The target is a PARP-type domain-containing protein from a Candidatus Rokubacteria bacterium, possibly one domain of it: MKTLMDLDVVRFVIRRRLEGGLLPHGRMTKVQDTPGGGQMCDACGANITTDQIAMVGTTLEGGRRIRHFHALCFRIWDNERLLLDRRSA

The starting design was a 66-residue minibinder: DVERAMDHGIARNERFVRRHPDAGMRIVERLIDRLARNPPADPDLTQRLLRYLSRLYSIAKRARAA

Modelled complex:
């Protein structure tokens, strides 16, 4: 139950989803942190459980969309999207 | 396919990646790519798959480093 996620695995998932158009490249606004409540993390697709922190906010890409991320997944996604944008520019 | 892989013997897969870490890491990376591109609808299943793949990847990384 308490098996930790490997950071390289999580980063790999997030990068592939960004490259495949499954995650937004634009920043998240109105970001708030809240205890998890069983939401699906938009970055990795796994649950955000009650012992975890959910980062909640809005992305404008593809219409106004409310997003939920694990705290770690949010930081990885935010960094990876910026790296991919620089490579495209 | 990813769900079926989970059902097929965790101990056998751990031995394989321990004995063949480079091949094991490549297989895990391929499975991660499939999972990322075609995510299951069930986030509980996704959680279990990611934890399992993370465990195999960590075992392989340790075996390669040794």
């Amino acid at each position: 139950m308490k098996t930790l996620m490997d950071l390289d695995v999580v980063r790999f998932v997030i990068r592939r989803r960004l490259e495949g158009g499954l995650l937004p490249h634009g920043r998240m606004t109105k970001v708030q942190d809240t205890p998890g409540g069983g939401q699906m993390c938009d970055a990795c697709g796994a649950n955000i459980t009650t012992d975890q922190i959910a980062m909640v906010g809005t992305t404008l890409e593809g219409g106004r969309r409310i997003r939920h991320f694990h705290a770690l997944c949010f930081r990885i996604w935010d960094n990876e999207r910026l790296l991919l944008d620089r490579r495209s520019a | 396919d990813v769900e079926r892989a989970m059902d097929h013997g965790i101990a056998r897969n751990e031995r394989f990646v321990r004995r063949h870490p480079d091949a094991g890491m490549r297989i895990v990376e391929r499975l991660i790519d499939r999972l990322a591109r075609n995510p299951p609808a069930d986030p509980d299943l996704t959680q279990r798959l990611l934890r399992y793949l993370s465990r195999l990847y960590s075992i392989a990384k340790r075996a390669r480093a040794a």

At the site, binder helix 3 lay against a target helix bearing Val9, Phe12, Val13, Arg16 and Arg17. Binder helix 4 ran from a patch formed by target Met40 and Cys44 to Asn47, past target Met5, to the target's acidic Asp6 and Asp8.

All structures and binding changes were computed, not measured in the lab. Each variant was made from the parent, the best design up to that point.

## Variant 1: positions 51 and 61

Arg51→Pro + Lys61→Met was predicted to bind far worse than the parent. The variant could not be placed reliably on the target. Proline probably disrupted helix 4, and methionine cannot replace Lys61's salt bridges to target Asp6 and Asp8. Either mutation could be responsible.

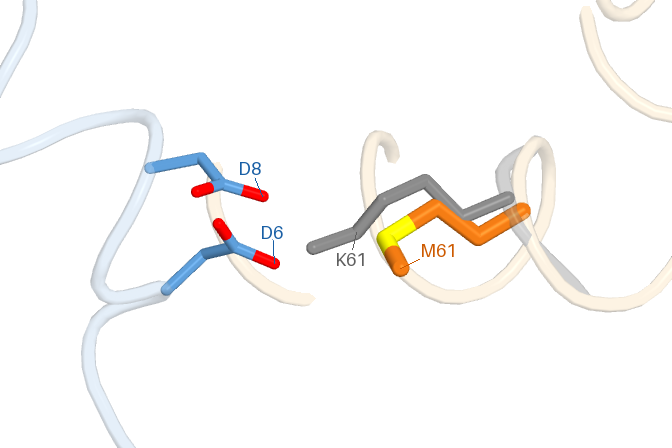
Lys61→Met is overlaid on the parent's pose near target Asp6 and Asp8, with the old side chain gray, the new one orange and target residues blue. The close-ups each come from a single predicted structure, whose polar contacts are dashed; only those that persist from model to model count as bonds in the text.

## Variant 2: positions 32 and 43

For Ile32→Val + Pro43→Leu, binding was expected to fall. Valine kept isoleucine's hydrophobic contacts with target Val9, Phe12 and Val13. Leucine met target Met40 and Asn47 but lost proline's contact with Ala46, suggesting a poorer fit, though the two effects were not separated.

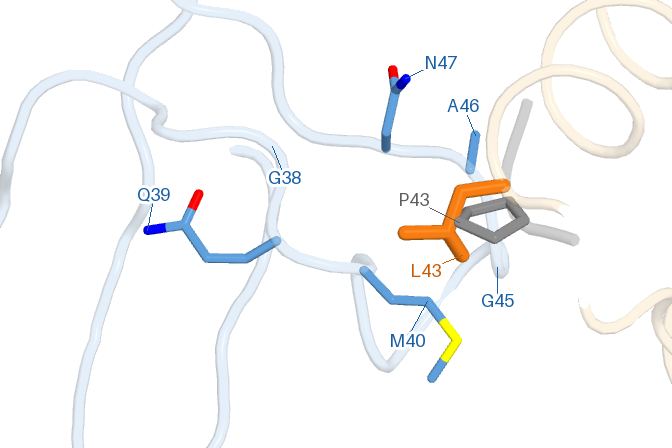
Pro43→Leu is shown with target Met40, Ala46 and Asn47.

## Variant 3: positions 44 and 46

Grafting Asp44→Glu + Thr46→Gln onto the parent greatly loosened its predicted grip. Glutamate lost aspartate's hydrogen bond to target Asn47, while glutamine traded threonine's packing against target Gly45 for a hydrogen bond to Arg17. Longer side chains may fit poorly at this end of helix 4.

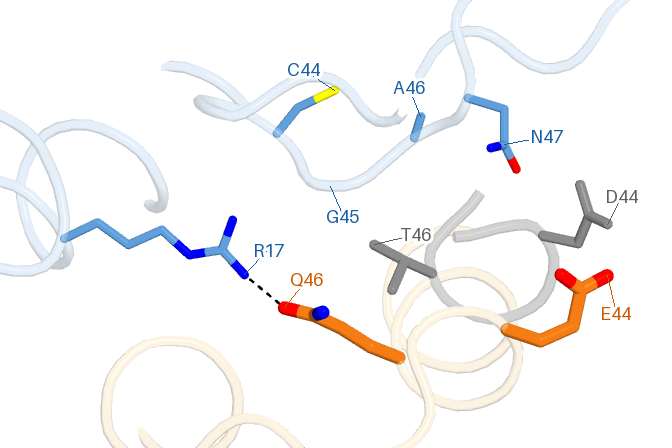
Asp44→Glu + Thr46→Gln is shown with target Arg17, Gly45 and Asn47.

## Variant 4: position 46

According to the prediction, Thr46→Trp made the binder worse at holding the target. Tryptophan still lay against target Gly45 and added a hydrogen bond to the Cys44 backbone, but binder Asp44 lost its bond to target Asn47. The bulky ring may have displaced its neighbors.

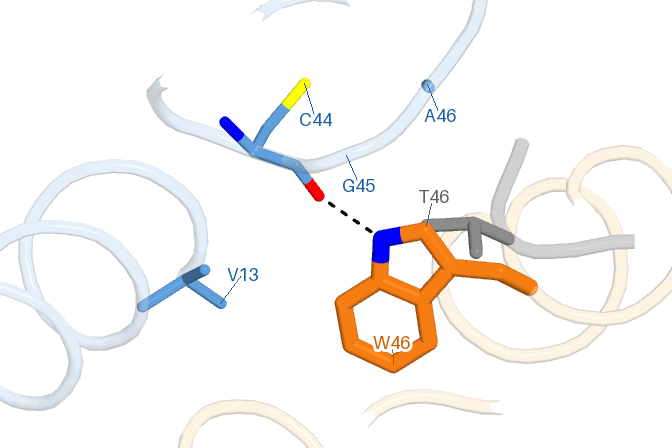
Thr46→Trp appears beside target Cys44, Gly45 and Ala46.

## Variant 5: position 51

With Arg51→Glu installed, the design was predicted to be a superior binder. Arginine had only grazed target Thr3 and Met5, whereas glutamate settled against Leu4 and Met5. No salt bridge appeared, so the shorter side chain may simply have fitted this target loop better. This variant became the parent.

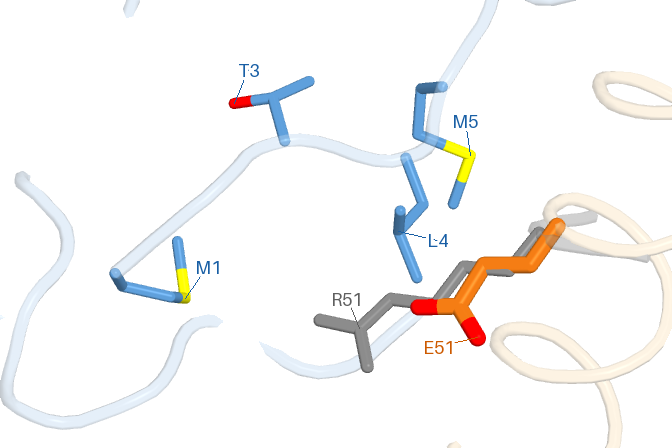
Arg51→Glu is shown with target Thr3, Leu4 and Met5.

## Variant 6: position 29

Against the new parent, Glu29→Met was computed to bind worse. Both side chains rested on target Phe12. Despite some new packing elsewhere, binder Ile32 lost contact with target Val13, and binder Pro43 with target Ala46 and Asn47, which may have outweighed any hydrophobic gain.

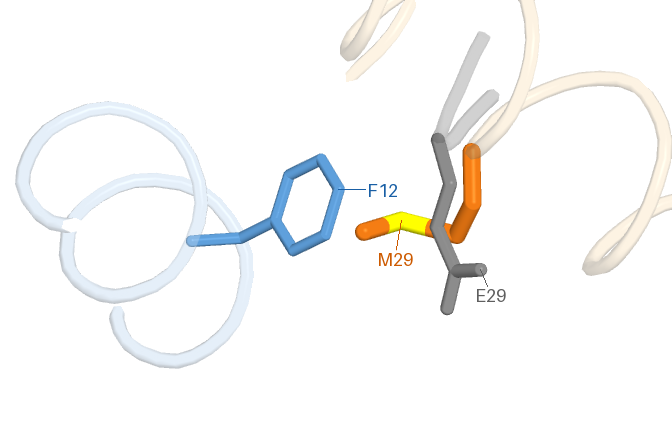
Glu29→Met appears beside target Phe12.

## Variant 7: positions 43 and 44

For Pro43→His + Asp44→Lys, binding was expected to drop. Of proline's target partners, histidine kept only Met40, and lysine lost aspartate's hydrogen bond to target Asn47. Binder Thr46 and Leu50 also parted from target Gly45 and Cys44, as though this end of helix 4 had lifted.

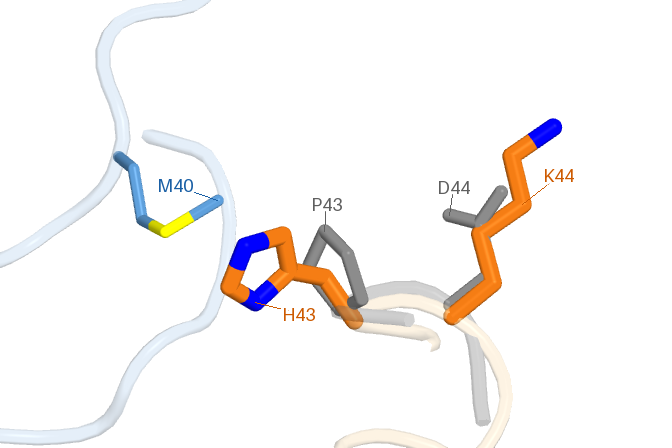
Pro43→His + Asp44→Lys is shown near target Met40, with the parent overlaid on the variant's pose.

## Variant 8: positions 10 and 58

Adding Ile10→Ala + Ser58→Arg to the parent improved its modelled grip. Serine had hydrogen-bonded to target Asp6. Arginine packed against that residue, formed a salt bridge with it, and hydrogen-bonded to the backbone of target Thr3 and Met5. Binder Tyr57 gained a hydrogen bond to target Asp8, while binder Lys61 gave up its bridge to target Asp6.

Position 10, in helix 2, made no lasting target contact before or after, so arginine's reach and charge are the likelier explanation, although it was not tested alone. Both mutations were carried forward.

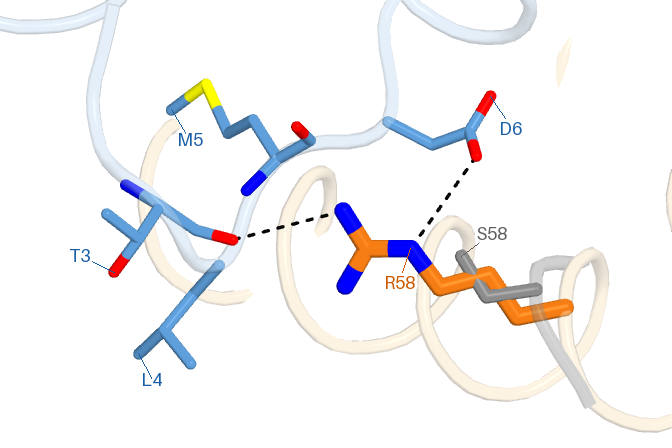
Ser58→Arg is shown with target Thr3, Leu4, Met5 and Asp6.

## Variant 9: position 33

Asp33→Trp, by the prediction, left the binder far worse at holding the target. Aspartate had formed a salt bridge from helix 3 to target Arg16, which a large neutral ring cannot do. No dependable pose emerged, so lost charge and added bulk both remain possible causes.

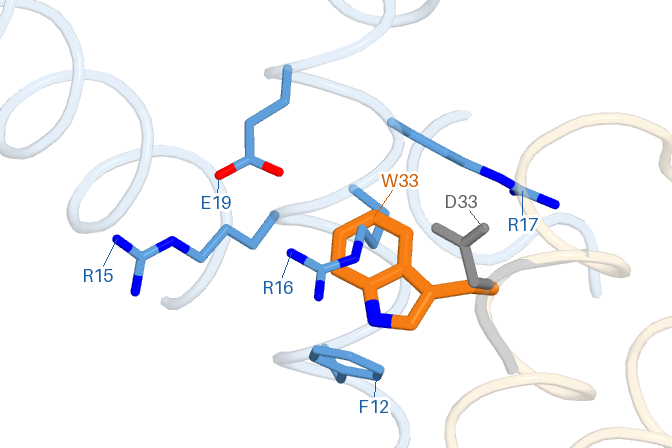
Asp33→Trp is overlaid on the parent's pose near target Phe12, Arg15 and Arg16.

## Variant 10: positions 50 and 58

With Leu50→Met + Arg58→Leu in place, the design was predicted to be a much inferior binder. Leu50 had touched target Met5 and Cys44, whereas methionine met Met5, Val9, Val10 and Val13. At position 58, leucine merely brushed target Asp6. Losing arginine's salt bridge and hydrogen bonds plausibly cost most, but position 50 may have contributed.

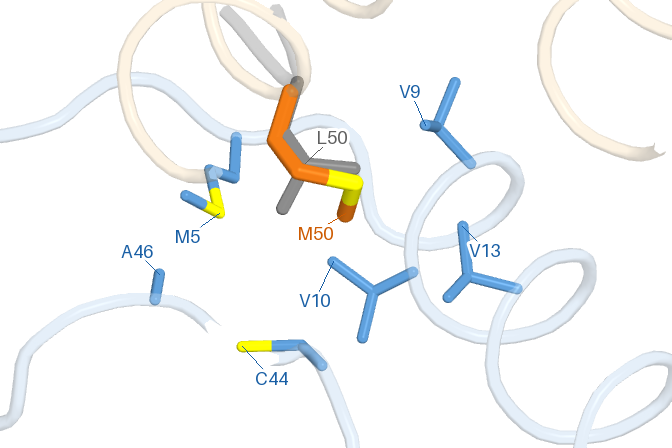
Leu50→Met appears among target Met5, Val9, Val10, Val13 and Cys44.

## Variant 11: positions 36 and 39

Relative to the parent, Ala36→Glu + Pro39→Trp gave weaker predicted binding. Alanine had nestled against target Val13 and Arg16, its backbone hydrogen-bonded to Arg17; glutamate made only glancing contacts. In the binder's loop, tryptophan packed against target Val13 and Arg17, where proline had just skimmed Arg17. That gain may not have offset the loss of alanine's close fit.

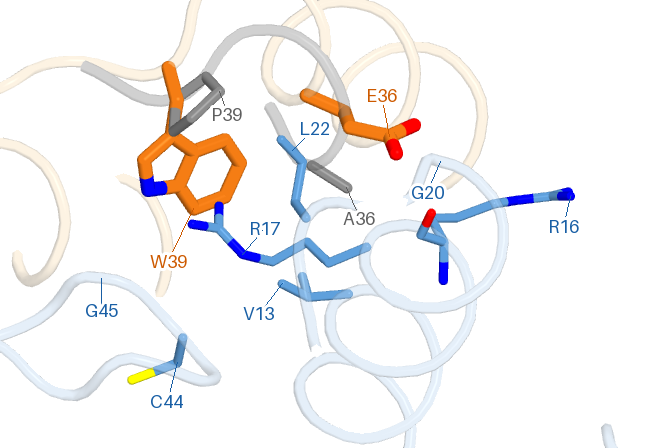
Ala36→Glu + Pro39→Trp is shown with target Val13, Arg16, Arg17 and Leu22.

## Variant 12: position 44

For Asp44→Ser, binding was expected to hold about level. Serine scarcely reached target Asn47, to which aspartate had hydrogen-bonded. Either that bond mattered little or changes elsewhere compensated, such as binder Lys61 regaining its bridge to target Asp6. The parent was kept.

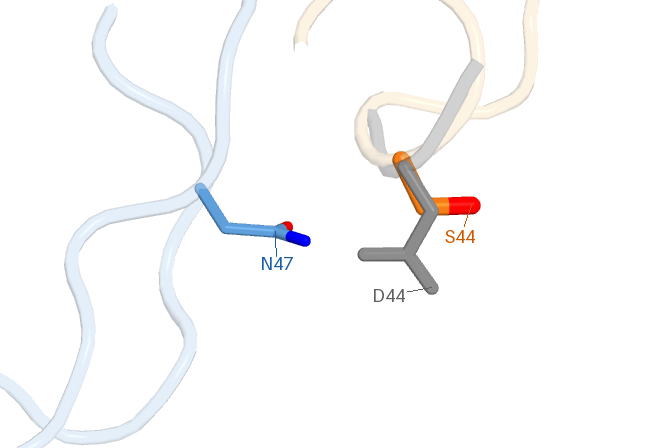
Asp44→Ser appears beside target Asn47.

## Variant 13: position 43

Grafting Pro43→Thr onto the parent left its predicted grip essentially unchanged. Threonine, similarly compact, preserved the packing against target Met40, Ala46 and Asn47, so proline's ring seems dispensable. The mutation was not carried forward.

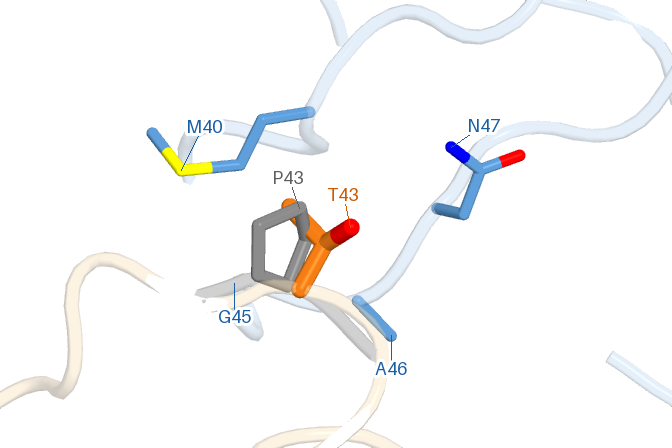
Pro43→Thr is shown with target Met40, Ala46 and Asn47.

## Variant 14: position 46

According to the prediction, Thr46→Tyr made the binder far worse at holding the target. Packing shifted from target Gly45 and Ala46 to Cys44 and Gly45, and binder Pro43 lost its hold on target Met40, Ala46 and Asn47. Like tryptophan, tyrosine was probably too large for this close approach.

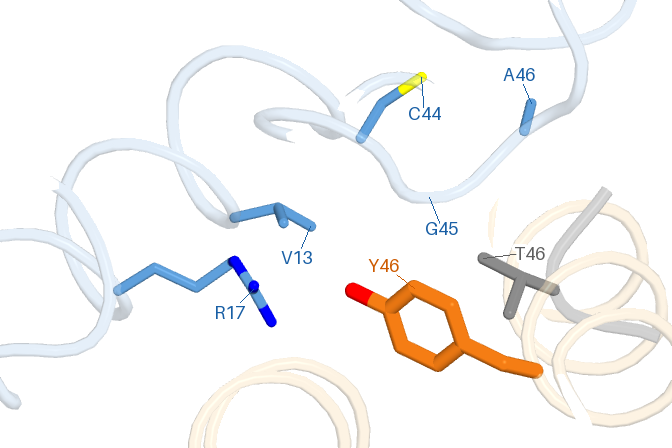
Thr46→Tyr appears beside target Cys44, Gly45 and Ala46.

## Variant 15: position 43

With Pro43→Trp installed, the design was expected to be an inferior binder. Tryptophan kept proline's partners, but binder Asp44 lost its hydrogen bond to target Asn47, and binder Thr46 its contact with target Ala46. Bulk here apparently unsettled the neighboring residues.

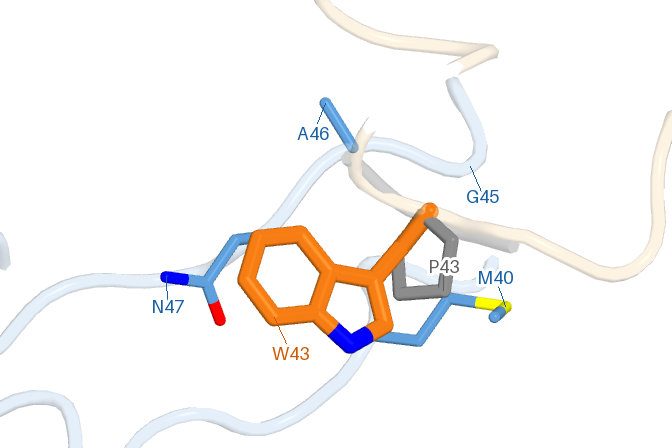
Pro43→Trp is shown with target Met40, Ala46 and Asn47.

## Variant 16: position 7

Asp7→Asn was computed to bind about as well as the parent. Neither side chain at this helix 1 position steadily touched the target, which probably explains why removing the charge mattered so little. The parent stayed.

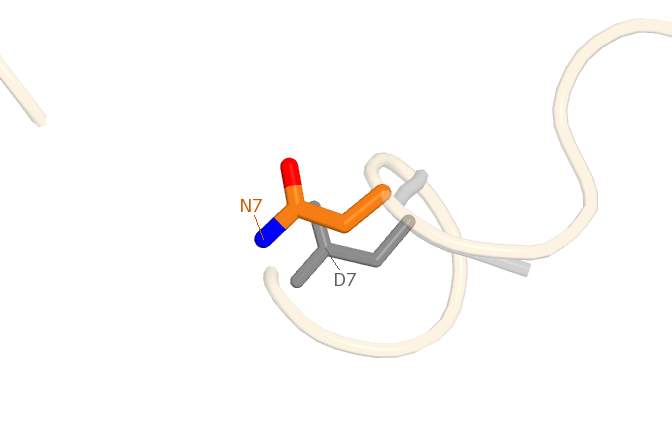
Asp7→Asn is shown with no target residue near enough to draw.

## Variant 17: position 29

For Glu29→Met, now on a parent carrying Ala10 and Arg58, binding was expected to rise. Here glutamate had no steady target contact, so methionine added hydrophobic packing against target Phe12. Binder Ile32 again lost target Val13, but binder Pro43 kept its contacts and binder Pro39 gained one with target Arg17. These differences may explain the reversal from variant 6. This variant became the parent.

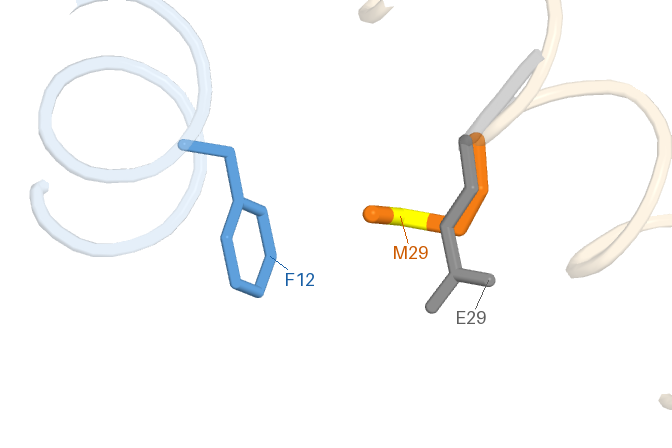
Glu29→Met is shown with target Phe12.

## Variant 18: position 32

Introducing Ile32→Val left the parent's modelled grip about the same. Both side chains packed against target Val9 and Phe12, suggesting that isoleucine's extra carbon added little. The parent kept isoleucine.

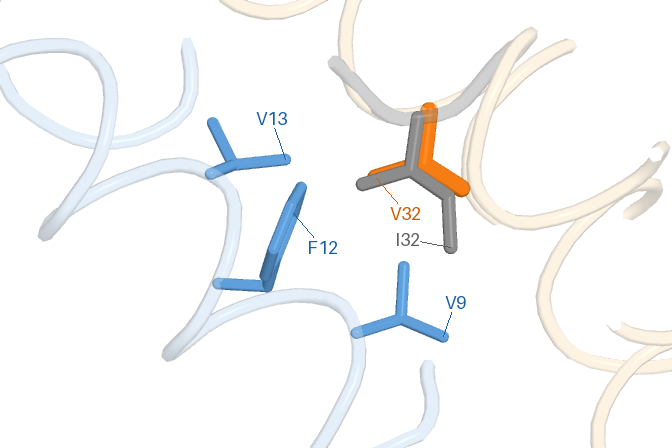
Ile32→Val appears beside target Val9, Phe12 and Val13.

## Variant 19: position 57

Tyr57→Gln was predicted to make the binder far worse at holding the target. Tyrosine had lain across target Asp6, Asp8 and Val9 and hydrogen-bonded to Asp8. The variant had no trustworthy pose, but glutamine presumably could not replace the ring's broad surface.

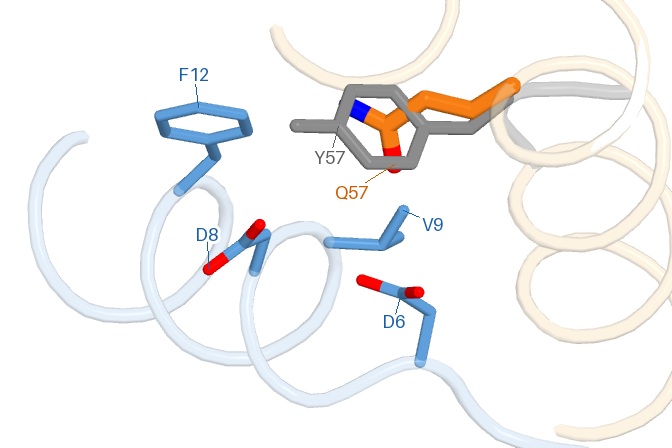
Tyr57→Gln is overlaid on the parent's pose near target Asp6, Asp8, Val9 and Phe12.

## The resulting design

Variant 17 was the best overall, with far better predicted binding than the start. It carried Ile10→Ala + Glu29→Met + Arg51→Glu + Ser58→Arg.

Its sequence was: DVERAMDHGAARNERFVRRHPDAGMRIVMRLIDRLARNPPADPDLTQRLLEYLSRLYRIAKRARAA

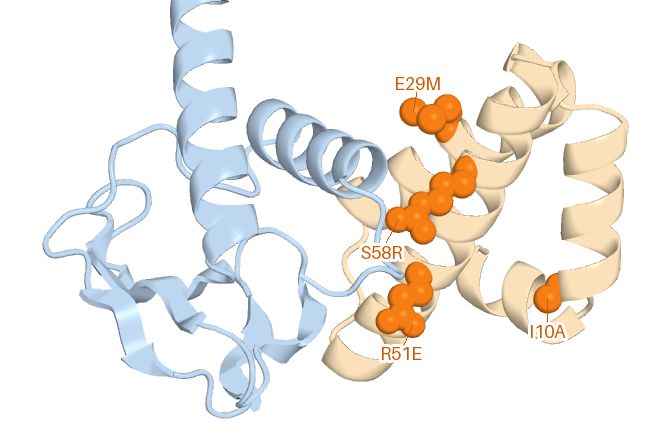
The final complex is shown with the target pale blue, the binder pale orange and the side chains that differ from the start as orange spheres.

## What this target wants

Along binder helix 4, the predictions favored Glu51 against target Leu4, an aromatic Tyr57 over target Asp8 and Val9, and long, positive side chains at 58 and 61 facing target Asp6 and Asp8. The evidence for those two charges came only from paired mutations. Binder Leu50 and Ser54 completed this face by covering target Met5.

Near target Met40 and Gly45 to Asn47, compact binder residues fared best: proline or threonine at 43, aspartate or serine at 44, and threonine at 46.

On helix 3, the predictions favored isoleucine or valine at 32 against target Val9 and Phe12, an acidic Asp33 opposite target Arg16, and probably a small residue at 36. Methionine at 29 helped only in the later parent, so its value depended on the surrounding sequence.

The predictions argued against large aromatics at binder positions 33, 43 and 46, removal of the Tyr57 ring and, less certainly, proline within helix 4 or nonpolar replacements at 58 and 61.